The target was a bacterial protein containing a ribosome recycling factor domain. The site addressed by the binder, a nanobody, was a patch of strands with neighboring loops and helical residues, presenting a mix of aromatic and polar side chains.

Target sequence: MESTIESLKRDLSTIHAGRVSPSMLDNVKVDYYGNPSPINQVANISTPEPQLLAISPWEKKMIKEIERSLQAANLGFSISNDGNIIRAVTPPFTEKRDVKIM

Starting nanobody: QVQLQESGGGLVEAGGSLRLSCLGSGLESSIEFNGWFRQAPGKEREFVASINWEMGFFNYADSVKGRFTISRDNAKNTVYLQMSSLKPEDTAVYYCAGNDSTWTPVWGQGTQVTVSS

Modelled complex:
Amino acid sequence: MESTIESLKRDLSTIHAGRVSPSMLDNVKVDYYGNPSPINQVANISTPEPQLLAISPWEKKMIKEIERSLQAANLGFSISNDGNIIRAVTPPFTEKRDVKIM
Amino acid sequence: QVQLQESGGGLVEAGGSLRLSCLGSGLESSIEFNGWFRQAPGKEREFVASINWEMGFFNYADSVKGRFTISRDNAKNTVYLQMSSLKPEDTAVYYCAGNDSTWTPVWGQGTQVTVSS
């Protein structure tokens, strides 16, 4: 009984401290010369920081199409585009807003 | 400034093999990603293979999986594309790609691969 309760508490803590992964974008498709292509075939995806996915297009002209596809996927990222790279940021988990729970 | 130069293209019979090389020069510390693309006459450029060296993440187009392998020799600042079981439809100009320190894509001039039936 107690080990089950401790496992649940640990899982809840892990959920609040999650780290992004390029695999979160596995189902995103980008129109590449008229063909839906996996985003990882039109851009490089990295995680420079725990809550940041950096998307670097192989072809600069694709950056707007990649941005549009990311926004349409509606994955809960805050998307910014500086003309060279797209940054997809998860908001901090609501841990700070839910601090009253502690 | 980072510059990429492909080599190793040529004429090969169907079923044969070639290894393409991509030599990088310039700011060595900025290249985290490498990729290969190709463009056949009258067709749009298409993705072939890529690697993120830090994450060890490989990616291949379905049309080349099991036949092509991307690799790198860091000491020589050279990226390779080992191509085997070549088919006439693999005939194209092959381009090497990478990025500089500002994540700006850098492309080589291309090397012709011709596969005869």

Residues are numbered sequentially along each chain, not by an antibody scheme. At the start, binder Phe33, Phe37, Ser50, Ala97, Pro105 and Trp107 surrounded target Trp58, while binder Glu44, Phe47 and Met55 reached other parts of the site. Each variant was made from the best design so far, called the parent. Every structure and binding effect described here was predicted by computation, not measured.

## Variant 1: P105R

Binder Pro105, in CDR3, rested against target Trp58 and Lys60. With arginine there, the variant was predicted to be a far poorer binder than the parent. No reliable complex emerged, but a long, positive side chain may have been unwelcome beside target Lys60, and the loop may have needed proline's rigidity.

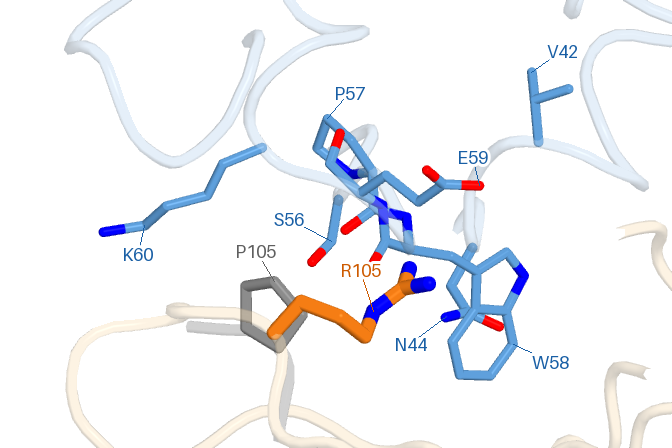
P105R laid onto the parent's pose, with the old side chain gray, the new one orange and target residues, including Trp58 and Lys60, blue. In every panel, a dashed line is a polar contact in that particular model; the description keeps to bonds found in a majority of the models.

## Variant 2: A97L

Binder Ala97, at the base of CDR3, set its methyl group against target Trp58. The binder with A97L was expected to underperform the parent badly. It could not be placed on the target with confidence, perhaps because branched leucine took up room the tryptophan needed.

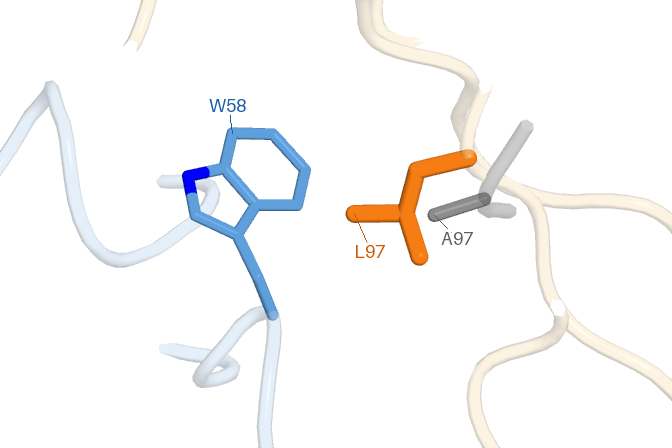
A97L beside target Trp58.

## Variant 3: A97Y

The same binder alanine next to target Trp58 became tyrosine. Predicted affinity turned out much lower, and the binding arrangement was uncertain. Aromatic rings can stack on tryptophan, but only where there is space, which this position seemed to lack.

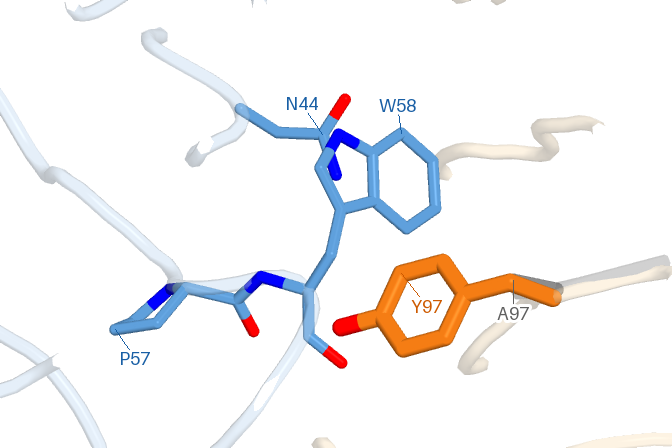
A97Y laid onto the parent's pose, near target Asn44, Pro57 and Trp58.

## Variant 4: S50Y

Binder Ser50, in CDR2, was another small neighbor of target Trp58. For modelled binding, replacing it with tyrosine was strongly detrimental. There was no dependable structure to inspect, though the large ring plausibly crowded the interface.

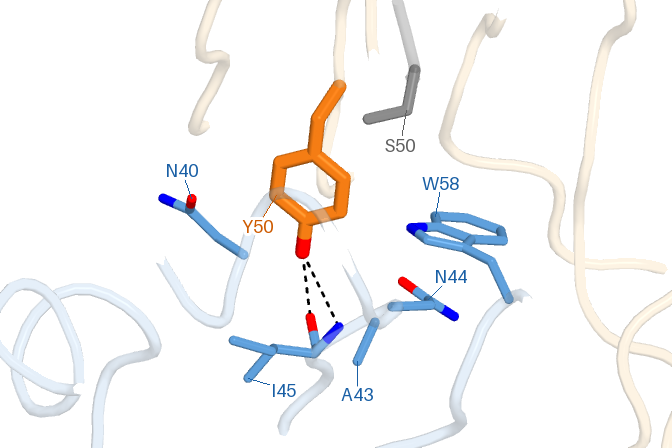
S50Y near target Asn40, Asn44 and Trp58.

## Variant 5: S50E

Glutamate next replaced binder Ser50 beside target Trp58. The computed consequence for complex formation was a large loss, again without a well-defined complex. Glutamate is longer than serine and charged, so both crowding and the cost of burying a carboxylate could have contributed.

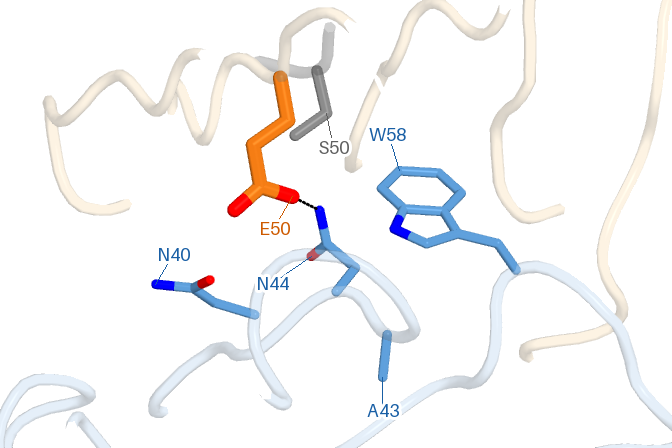
S50E with target Asn40, Ala43, Asn44 and Trp58.

## Variant 6: G98N

Binder Gly98, in CDR3, only grazed target Trp58. With asparagine there, predicted binding was on par with the parent, which was retained.

Asn98 was just as marginal a contact. Binder Asn99 gained hydrogen bonds to target Asn44 and Ser56, but binder Trp103 lost its bond to Ser56, and binder Ser50 and Pro105 eased away from target Trp58 and Lys60, respectively. These shifts may have cancelled out.

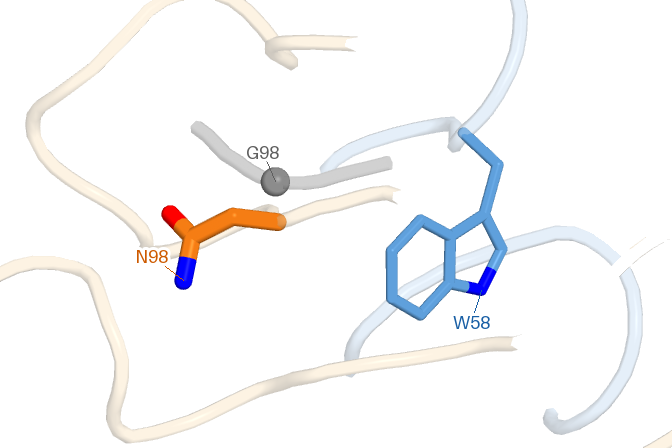
G98N beside target Trp58.

## Variant 7: N99M + W103G

In CDR3, binder Asn99 had no consistent target contact, while Trp103 lay against target Ser56 and Ile85 and hydrogen-bonded to Ser56 through its backbone. The binder with N99M + W103G was predicted to outbind the parent and took its place.

Met99 packed against target Asn44, Ser56 and Trp58. Gly103 only skimmed the target, and binder Ser50 loosened its contact with Trp58. Flexible methionine may have filled space that asparagine left open, while glycine may have relaxed the loop, but neither mutation was tested alone.

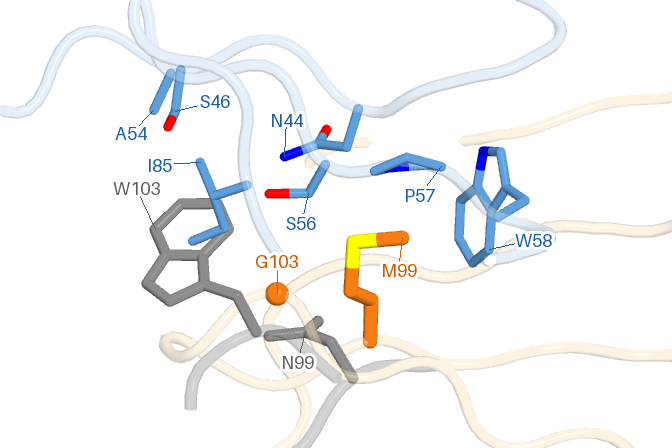
N99M + W103G near target Asn44, Ser56, Trp58 and Ile85.

## Variant 8: T102D

In the new parent, binder Thr102 of CDR3 made a backbone hydrogen bond to target Asn84. Computed affinity following T102D was essentially unchanged, and the mutation was not kept. Asp102 merely brushed target Asn84 and Ile85, suggesting that the bond had contributed little.

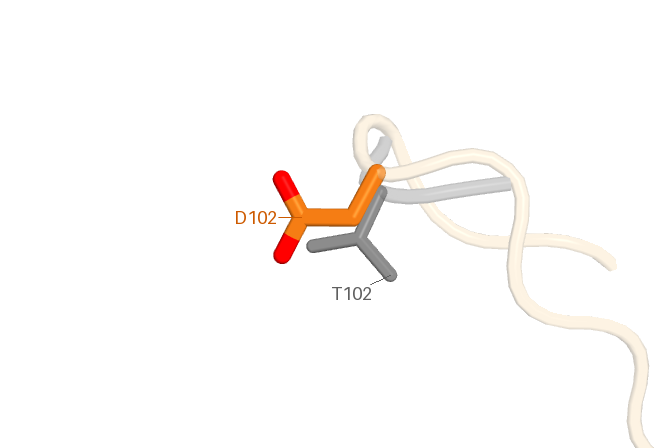
T102D, with no target residue close enough to be drawn.

## Variant 9: F57I

Binder Phe57, in CDR2, leaned on target Pro22. For predicted binding, F57I was beneficial, and this variant became the parent.

Ile57 touched Pro22 only lightly, while binder Asn59 traded a hydrogen bond to the backbone of target Asn40 for packing against that residue. A smaller hydrophobic side chain may have let CDR2 settle better, but the contacts did not clearly explain the gain.

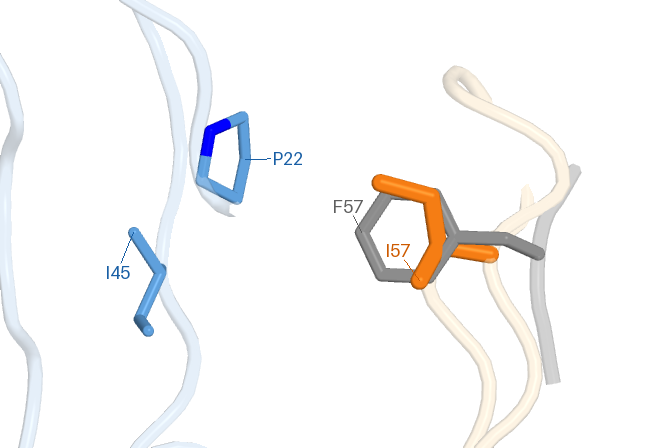
F57I with target Pro22 and Ile45.

## Variant 10: T104N

Asparagine replaced binder Thr104, a CDR3 residue without a lasting target contact. This made no real difference to modelled complex formation, so threonine stayed. Asn104 did hydrogen-bond to target Lys60, but such bonds compete with water, which may explain the lack of benefit.

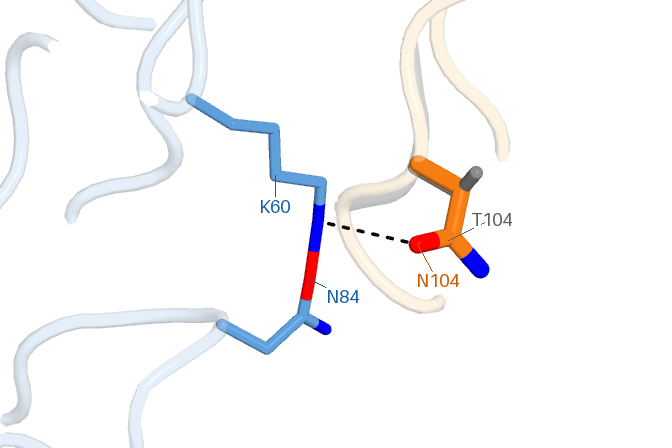
T104N with target Lys60 and Asn84.

## Variant 11: G35K + A97D

Binder Gly35, in CDR1, lay just within reach of target Trp58, and Ala97 packed against it. G35K + A97D gave what was expected to be a much poorer binder than the parent, with no trustworthy bound arrangement. Larger, charged side chains probably suited the tight space around the ring badly, though their separate effects were unknown.

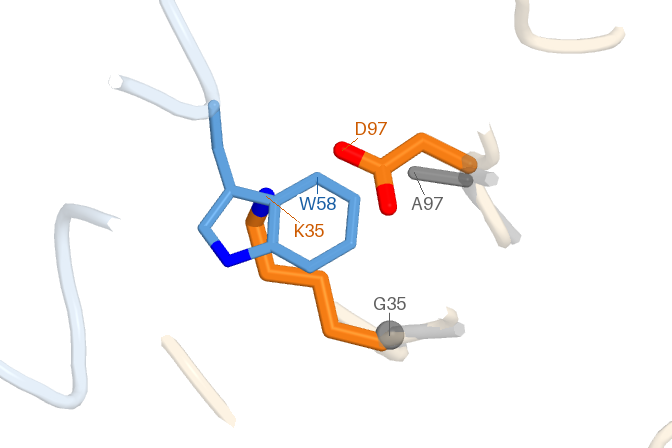
G35K + A97D laid onto the parent's pose beside target Trp58.

## Variant 12: S50G

By now, binder Ser50 made only glancing contact with target Asn40 and Trp58. The binder with S50G was predicted to underperform the parent, though the drop was smaller than those with tyrosine or glutamate.

Gly50 kept no steady hold on the target. Serine may have been about the size this space allowed, whereas glycine left a gap or made the strand too flexible.

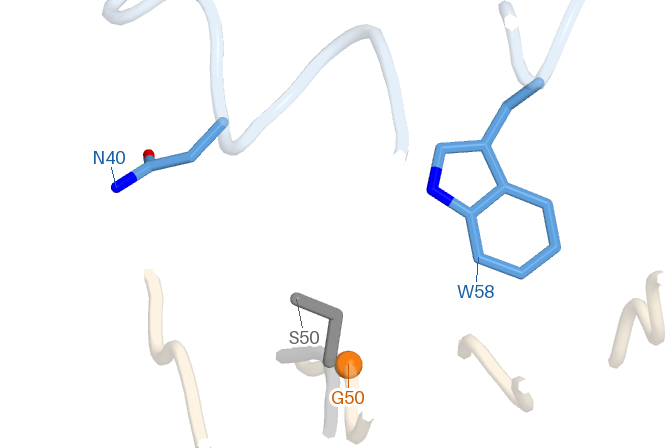
S50G with target Asn40 and Trp58.

## Variant 13: M55T + P105H

Binder Met55, in CDR2, lay on target Pro22, and binder Pro105 on target Trp58. After M55T + P105H, computed affinity was far lower, and no convincing complex formed. Losing Pro105 echoed the first variant, but the shorter, more polar threonine could also have weakened the contact with Pro22.

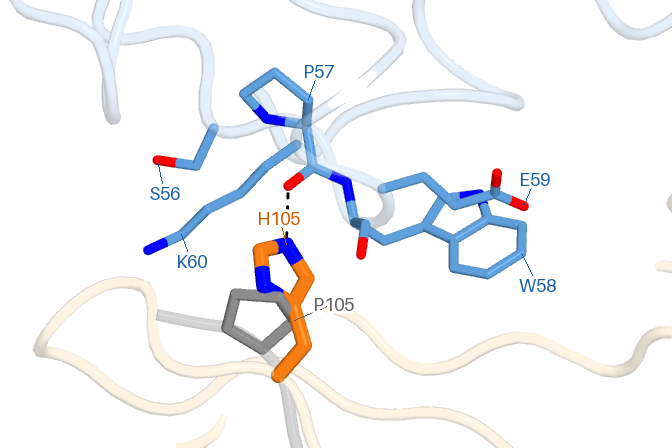
P105H near target Ser56, Trp58 and Lys60.

## Variant 14: A97M

Binder Ala97, still against target Trp58, became methionine. As far as predicted binding went, the mutation was severely detrimental.

Met97 did pack on Trp58, but binder Met99 lost its contact with target Asn44. Binder Ser50 regained Trp58, and binder Arg45 and Asn52 formed hydrogen bonds to target Tyr32 and Asn44, respectively. Alongside the leucine and tyrosine results, this suggested that even flexible bulk disturbed the fit, whatever contacts appeared elsewhere.

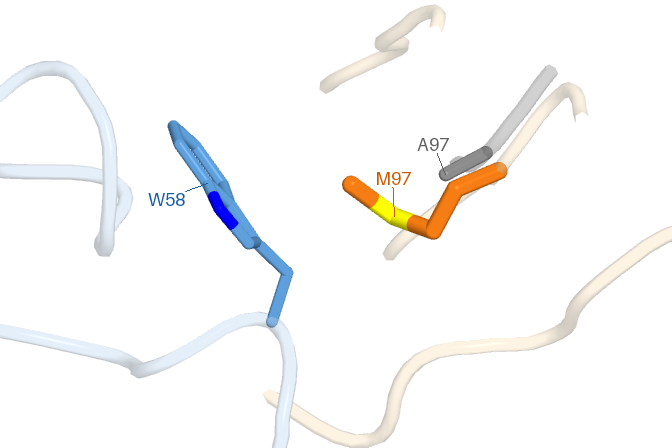
A97M beside target Trp58.

## Variant 15: N52L + G103H

Binder Asn52, in CDR2, lightly touched target Asn44 and Ile45, as binder Gly103 did target Ser56, Pro57 and Ile85. The modelled consequence of N52L + G103H was a large loss of binding.

Leu52 remained a faint contact, His103 hydrogen-bonded to Ser56 and packed on Ile85, and the backbone of binder Arg45 bonded to target Tyr32. These added contacts did not explain the loss. Removing either asparagine's polar amide or glycine's backbone freedom may have been costly.

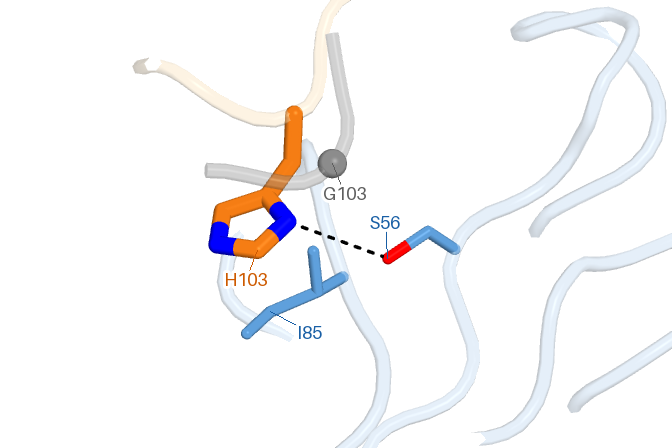
G103H with target Ser56 and Ile85.

## Variant 16: F33A

Binder Phe33, in CDR1, pressed against target Asn44 and Trp58. With alanine there, the variant was predicted to be a better binder than the parent and was kept.

Ala33 still packed on both residues. Binder Asn52 now hydrogen-bonded to target Asn44 and the backbone of Ile45, and binder Met55 regained contact with target Thr47. Removing the ring probably let CDR2 sit more snugly on the target.

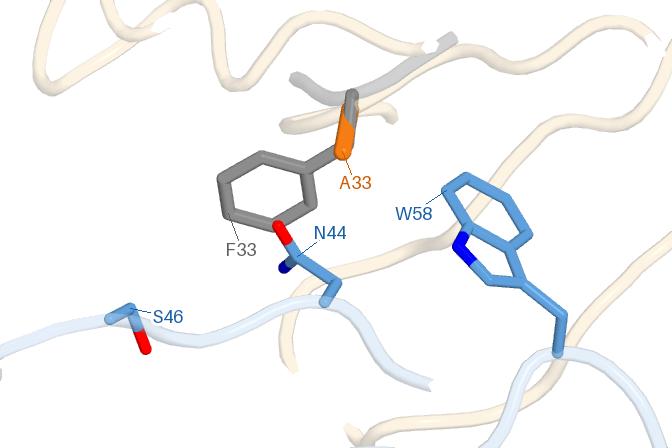
F33A with target Asn44, Ser46 and Trp58.

## The final design

The best design carried F33A + F57I + N99M + W103G. It was predicted to bind far better than the starting nanobody, with a confidently modelled interface.

Final sequence: QVQLQESGGGLVEAGGSLRLSCLGSGLESSIEANGWFRQAPGKEREFVASINWEMGIFNYADSVKGRFTISRDNAKNTVYLQMSSLKPEDTAVYYCAGMDSTGTPVWGQGTQVTVSS

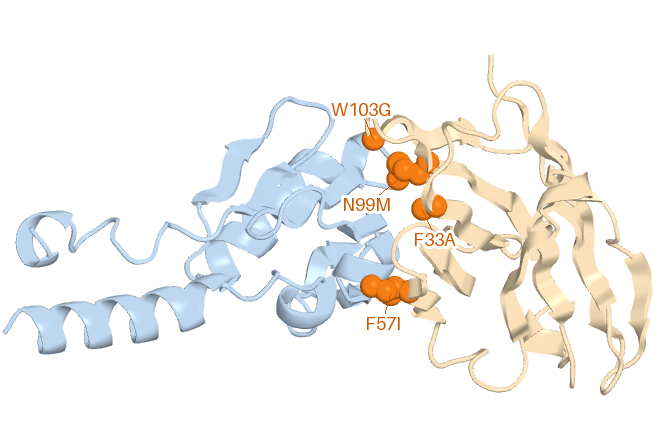
The whole final complex, with the target pale blue, the binder pale orange and side chains that differ from the start as orange spheres.

## What this target wanted

The predictions favored a close, largely nonpolar enclosure for target Trp58. The binder supplied it with aromatic Phe37 and Trp107, small Ala33 and Ala97, flexible Met99 and rigid Pro105, with Trp107 also hydrogen-bonding to the backbone of Trp58. Nearby, serine fared best among the residues tried at binder position 50. Met99 and Gly103 were supported only as a pair.

Around that core, the favored design used polar side chains for hydrogen bonds, with binder Glu32 and Asn52 meeting target Asn44, and binder Asn59 meeting target Asn40. Hydrophobic binder Met55 and Ile57 covered target Pro22. In the binder's framework, Glu44 and Arg45 lay against target Tyr33, and Phe47 against target Gln41.

The predictions argued against adding bulk or charge at binder positions 50 and 97, stripping position 50 down to glycine, or swapping Pro105 for a large polar residue. Extra hydrogen bonds or packing did not by themselves promise better predicted binding. What the predictions favored was side chains sized to the available space, which at positions 33 and 57 meant something smaller than phenylalanine.